Side-chain swaps in a minibinder against an organic hydroperoxide resistance protein

The target was the organic hydroperoxide resistance protein of Amycolatopsis camponoti, or possibly one domain of it. Its binding site consisted mainly of an exposed strand edge and a neighbouring helix, and the binder was a miniprotein of 68 residues. All structures and binding outcomes described here were predicted by computation, and none was measured.

Target sequence: MEGGRLAHGRASGRARSADGTLQLDFRLPAELGGEGGGTTPEQLFAAGYAASFHATLSVLARETGADPAALTVTVTVAVGPDPAGAGSVLRTEIAVAWPGVGDVRRLVERAKTLCPYAKLG

Starting binder sequence: SVDMSAAVAKAADGSLFLFIIEQPDDGTRRTTVTYRQVTREELRETLEELKREYPEKADDLDSLLDIN

Predicted complex (target, then binder):
């Protein structure tokens, strides 16, 4: 890994996969005194969740004949204080839009039993 | 208001997927990602809509069309 500074200065670092297909540039958000413009951990988590859940629903579409090209998945990730204790808690919400699918709730509930991200929280 | 960014992924079979990433400006740590498959034409249309809403992002959004 190419070098980065510790947390109080320009806290940055680069991460990449061995084949170079993934390149990330982590930066402190501007509201925390950083430069902004980089990828945040919440963005990575939400993007991975959205793509994984979309893939899970797309597989289920083959059983019902639904068209995955019409499928939109929206994931919201929020970090806030833990009301029950110290520290922070992460919350997730999923919304699915799938025009032409009559019982999308049933597919979503089934996808929640299959998608690894949905089982974390 | 919202800070918006977008990314495009291309699968091995050539399918394109669009991520739209939104974070509110109010200091809350909240990230919303919307994800769907797009054709090249749908991508172009969506990017034109985003450029109208976020004209300061136009160069970044135009760069997503170079995904060959």
């Amino acid at each position: 890994m190419e070098g980065g500074r510790l947390a109080h200065g320009r806290a940055s670092g680069r991460a990449r996969s061995a084949d170079g297909t993934l390149q990330l540039d982590f930066r402190l958000p501007a509201e925390l005194g950083g430069e902004g413009g980089g990828t945040t951990p919440e963005q990575l988590f939400a993007a991975g969740y959205a793509a994984s859940f979309h893939a899970t629903l797309s597989v289920l579409a083959r059983e019902t004949g639904a068209d995955p090209a019409a499928l939109t998945v929206t994931v919201t990730v929020a970090v806030g204080p833990d009301p029950a204790g110290a520290g922070s808690v992460l919350r997730t919400e999923i919304a699915v839009a799938w025009p032409g699918v009559g019982d999308v709730r049933r597919l979503v509930e089934r996808a929640k039993t299959l998608c690894p991200y949905a089982k974390l929280g | 208001s919202v800070d918006m960014s977008a990314a495009v992924a291309k699968a091995a079979d050539g399918s394109l997927f669009l991520f739209i990433i939104e974070q509110p400006d109010d200091g809350t740590r909240r990230t919303t990602v919307t994800y769907r498959q797009v054709t090249r034409e749908e991508l172009r249309e969506t990017l034109e809509e985003l450029k109208r809403e976020y004209p300061e992002k136009a160069d970044d959004l135009d760069s997503l069309l170079d995904i060959n």

In the starting model, the binder's third strand paired with the target strand, with backbone hydrogen bonds from binder Arg29, Thr31, Val33 and Tyr35 to target Val79, Val77, Val75 and Val73, respectively. The side chains of these binder residues faced the target helix running from Glu42 to His54, as did Phe19, Ile21 and Gln23 of the binder's second strand. On the other face of the sheet, binder Arg30, Thr32, Thr34 and Arg36 met target Ala78, Thr76, Thr74 and Thr72. Each trial made one swap in the best design so far, called the parent sequence.

The first trial, R29N, left predicted affinity essentially unchanged. Binder Arg29, in the loop before the third strand, had formed a salt bridge with target Glu42 and rested against Val79. Asparagine gave up both but kept the backbone pairing and added a hydrogen bond to the Val79 backbone, which may have offset the loss. The parent sequence kept arginine.

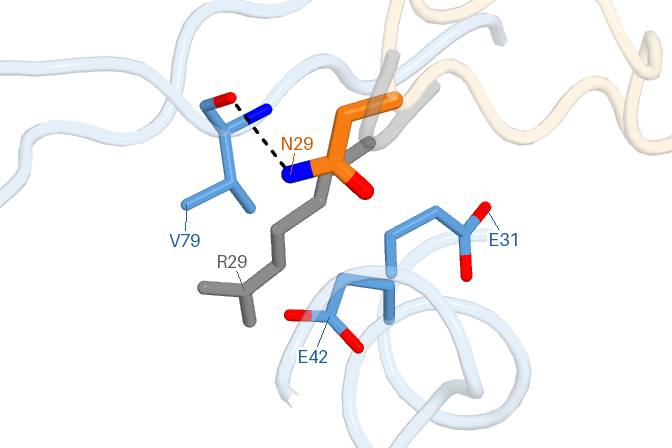
R29N is shown near target Glu31, Glu42 and Val79, with the old side chain in gray, the new one in orange and target residues in blue. In every panel, a dashed line is a polar contact in that particular model; the text follows the consensus of the predictions, so the two can differ.

With T32N, predicted affinity again held steady. Asparagine preserved the hydrogen bond that binder Thr32 had made across the paired strands to target Thr76, although the binder shifted and its Arg30 lost contact with Thr76. Either small polar residue appeared adequate, and threonine stayed.

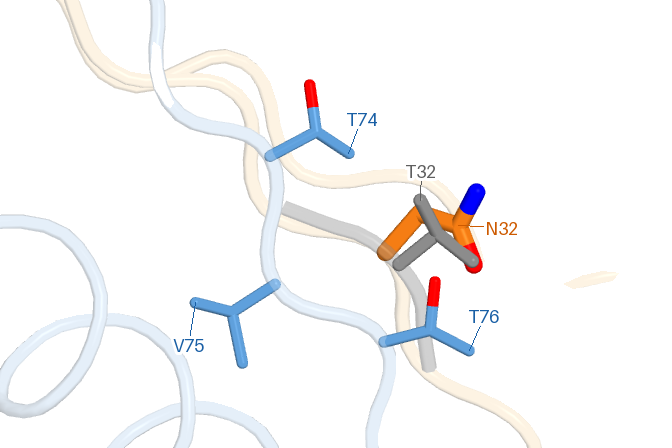
T32N is shown beside target Thr74, Val75 and Thr76.

Y35K made predicted affinity fall sharply. Binder Tyr35, on the third strand, had laid its ring against Ala50, Ala51 and His54 of the target helix. The lysine variant could not be placed on the target with confidence, so its contacts were unknown. A flexible, charged chain was plausibly a poor replacement for a flat ring on this largely nonpolar patch.

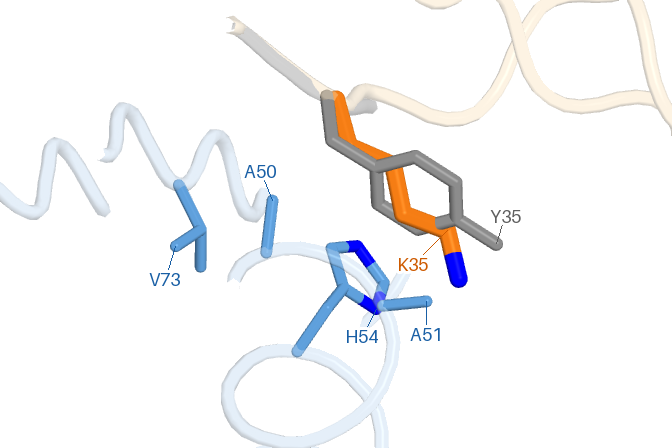
Y35K is shown with target Ala50, Ala51, His54 and Val73.

R36K made no appreciable difference to predicted affinity. Further along the same strand, lysine lay against target Thr72 as binder Arg36 had, despite a shift in the pose. Both long, basic side chains seemed able to supply this contact, and the swap was not kept.

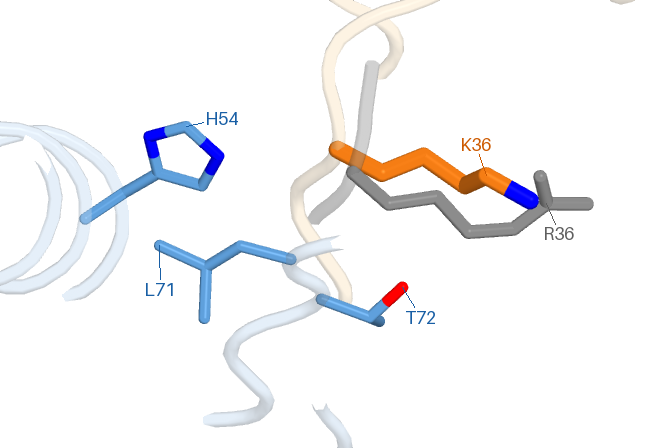
R36K is shown near target His54, Leu71 and Thr72.

Predicted affinity was also about the same after F19L. Leucine took over the contact of binder Phe19 with target Ala47, and nearby binder Phe17 gained one with His54. This second-strand position apparently did not require an aromatic ring, but the parent sequence retained it.

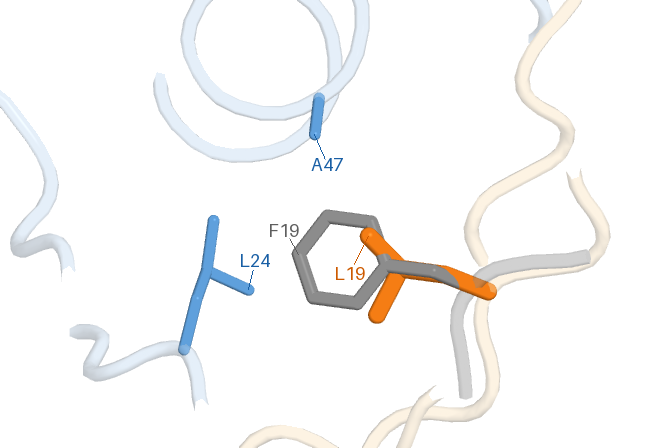
F19L is shown with target Leu24 and Ala47, with the old binder overlaid on the new pose.

Y35R gave a much lower predicted affinity. As with lysine, no reliable binding arrangement emerged. Arginine has a flat end group, but it is charged and probably could not reproduce the fit of the tyrosine ring against target Ala50, Ala51 and His54.

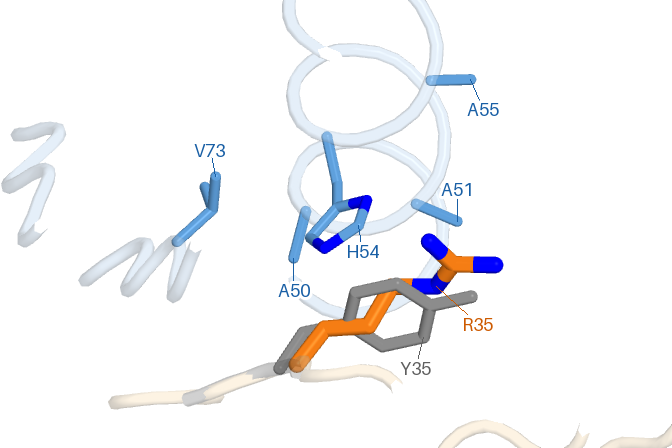
Y35R is shown with target Ala50, Ala51, His54, Ala55 and Val73.

The next trial, Y35S, also produced a large fall in predicted affinity. Serine kept the backbone pairing with target Val73 and hydrogen-bonded to His54, but no longer covered the helix. Binder Phe17 reached His54, while binder Phe19 and Arg36 lost their contacts with Ala47 and Thr72. A hydroxyl group alone was evidently no substitute for the ring.

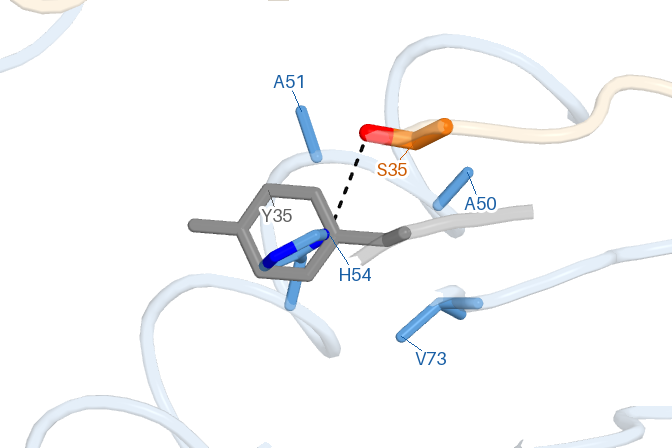
Y35S is shown with target Ala50, Ala51, His54 and Val73.

Predicted affinity rose with T34V. Binder Thr34, on the sheet face away from the helix, had hydrogen-bonded to target Thr74, whereas valine made a nonpolar contact with it. The pose shifted, and binder Phe19 gained a contact with target Leu24. Valine keeps the branched shape that suits a strand, and a methyl group may have been more useful here than a hydroxyl that water could equally satisfy. This variant became the parent sequence.

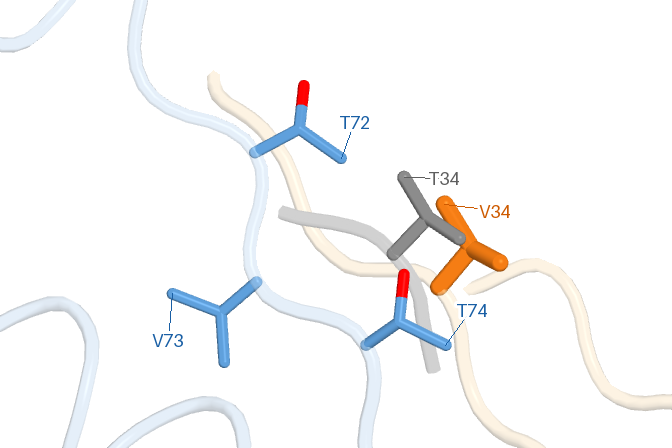
T34V is shown beside target Thr72, Val73 and Thr74.

I67M had little effect on predicted affinity. In this loop position near the binder's C terminus, neither isoleucine nor methionine made a lasting contact with the target. The pose moved and binder Phe19 lost its contact with target Leu24, suggesting that this contact mattered little. Isoleucine was retained.

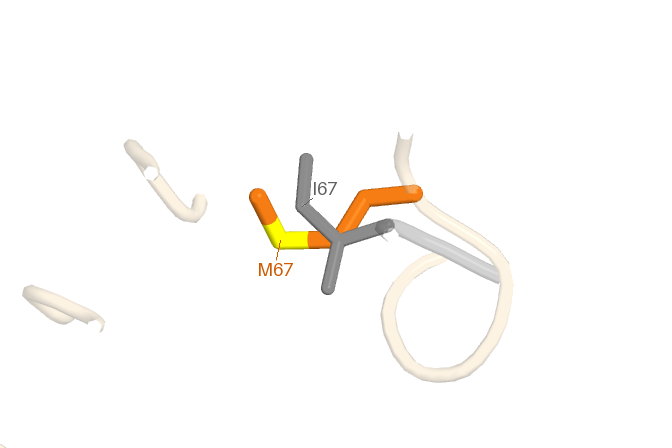
I67M is shown with the old binder overlaid on the new pose and no target residue close enough to draw.

After T32Y, predicted affinity was far lower. Tyrosine leaned on target Thr76 without the hydrogen bond that threonine and asparagine had both made. The binder shifted, and its Arg30 and Phe19 lost contact with target Thr76 and Leu24. Each of those losses had been tolerated before, so the missing hydrogen bond or the ring's bulk was the likelier cause.

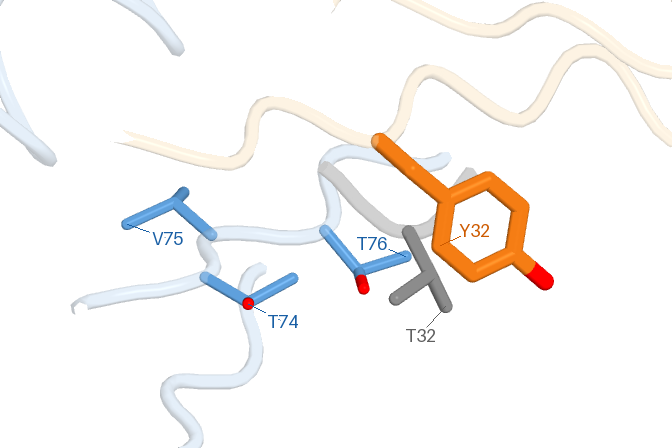
T32Y is shown beside target Thr74, Val75 and Thr76.

T31A led to a higher predicted affinity. Like threonine, alanine sat against target Glu42 and Gln43 and paired with the Val77 backbone, but the binder settled differently around it. Binder Gln23 gained a hydrogen bond and close contact with Glu42 while ceasing to pack against Gln43, and binder Arg29 gained a salt bridge with target Glu31. Binder Phe19 left target Leu24. The smaller side chain probably let its polar neighbours approach these acidic residues. The swap joined T34V in the parent sequence.

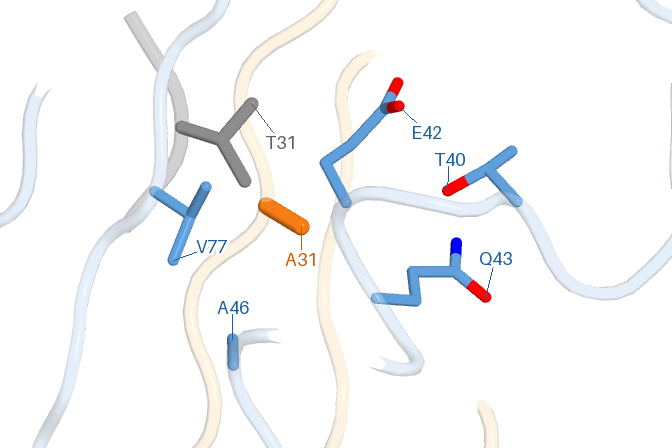
T31A is shown with target Thr40, Glu42, Gln43, Ala46 and Val77.

Predicted affinity fell steeply with R29L. Leucine maintained the backbone pairing and side-chain contact with target Val79 but could not form arginine's salt bridges with Glu31 and Glu42, and binder Gln23 also lost its hold on Glu42. Asparagine had been tolerated here, so charge was not always required. Its extra hydrogen bond may have compensated, or arginine may have mattered more once it also reached Glu31.

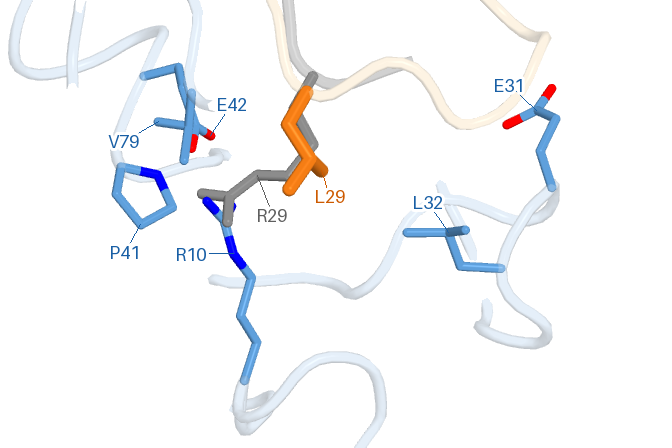
R29L is shown with target Arg10, Glu31, Leu32, Pro41, Glu42 and Val79.

Y35E resulted in a lower predicted affinity. Glutamate kept the backbone pairing, lay against target Ala50 and His54 and hydrogen-bonded to the histidine, but did not reach Ala51. Binder Arg29 also lost its salt bridge with target Glu31. Partial coverage of the helix together with the bond to His54 may explain why the fall was milder than for the earlier swaps here.

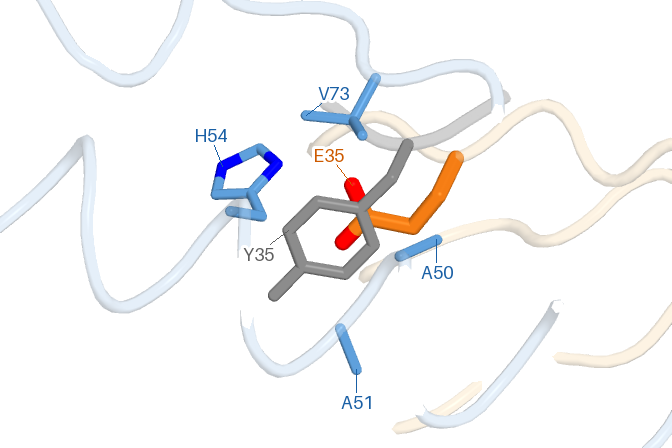
Y35E is shown with target Ala50, Ala51, His54 and Val73.

With A31M, predicted affinity fell substantially. Methionine kept the contacts of alanine and extended to target Ala46, but binder Gln23 lost its hydrogen bonds to target Thr40 and Glu42 and its packing against the latter. The long side chain probably crowded out these polar interactions, consistent with the advantage of alanine over threonine.

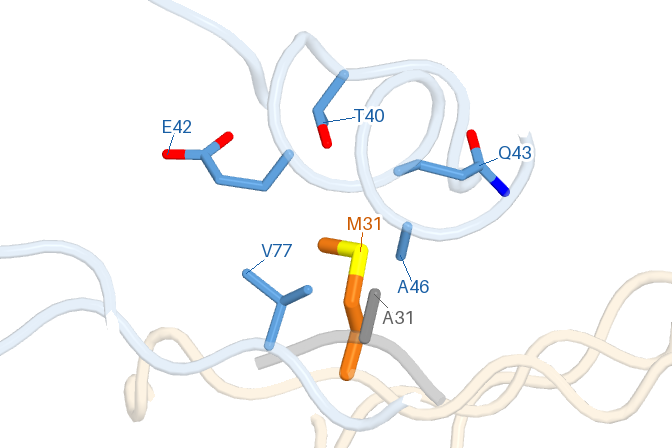
A31M is shown with target Thr40, Glu42, Gln43, Ala46 and Val77.

Y35Q left predicted affinity much lower. Glutamine still paired with the target Val73 backbone and touched His54, but it lost tyrosine's contacts with Ala50 and Ala51 and lacked glutamate's hydrogen bond to the histidine. Poor coverage of the helix was again the likely cause.

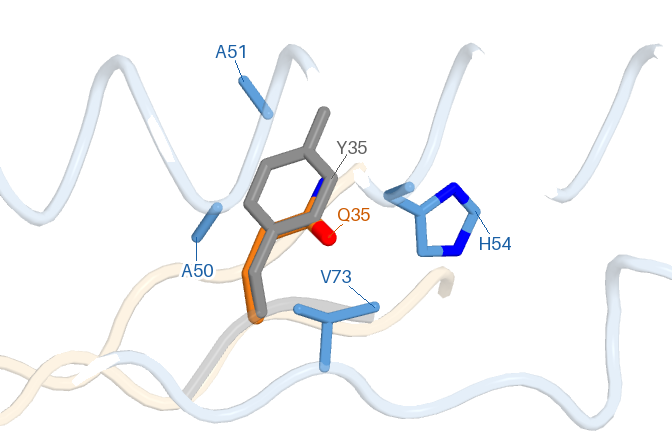
Y35Q is shown with target Ala50, Ala51, His54 and Val73.

A large fall in predicted affinity followed Q23L. From the second strand, binder Gln23 had hydrogen-bonded to target Thr40, Glu42 and Gln43 around the start of the helix. Leucine, whose side chain cannot form such bonds, only grazed Thr40 and Gln43. This polar corner appeared to need a polar partner.

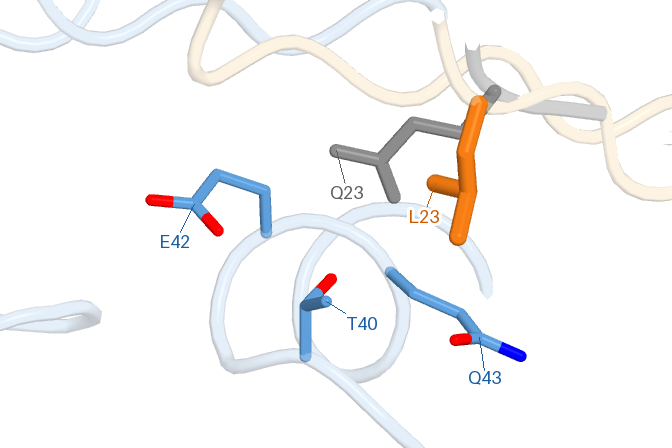
Q23L is shown with target Thr40, Glu42 and Gln43.

A31G lowered predicted affinity severely, and no dependable pose was obtained. Glycine removed the methyl group that had rested against target Glu42 and Gln43, and its flexibility may have loosened the strand where it paired with Val77. The benefit of a smaller residue thus appeared to stop at alanine.

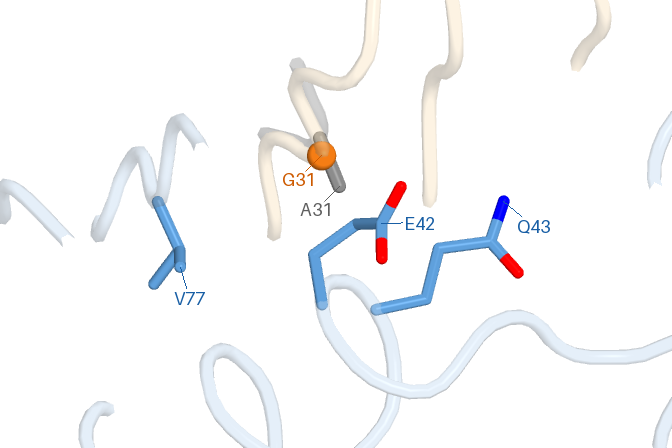
A31G is shown with target Glu42, Gln43 and Val77.

The best design overall carried T34V and T31A. Its interface was modelled with confidence, and its predicted affinity was far higher than that of the starting binder.

Final binder sequence: SVDMSAAVAKAADGSLFLFIIEQPDDGTRRATVVYRQVTREELRETLEELKREYPEKADDLDSLLDIN

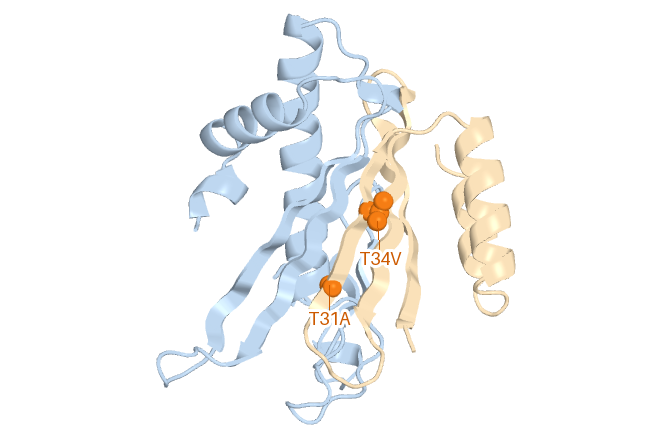
The final complex is shown with the target in pale blue, the binder in pale orange and the side chains that differ from the start as orange spheres.

Overall, the predictions favored a binder strand paired with the target from Val73 to Val79, with side chains matched to the neighbouring helix. They favored tyrosine at binder position 35, covering target Ala50, Ala51 and His54, over every charged or small polar replacement tried, although other aromatic residues were untested. Alanine suited position 31, flanked by Gln23 and Arg29 as partners for target Thr40, Glu42, Gln43 and Glu31. On the opposite face, valine was preferred at position 34 against Thr74, and a small hydrogen-bonding residue at position 32 against Thr76. Binder positions 19, 36 and 67 tolerated conservative swaps, while Ile21 and Val33 contacted the helix but were never varied. The predictions argued against removing the ring at position 35, placing glycine or a long side chain at 31, adding a bulky ring at 32, or putting leucine at 23 or 29.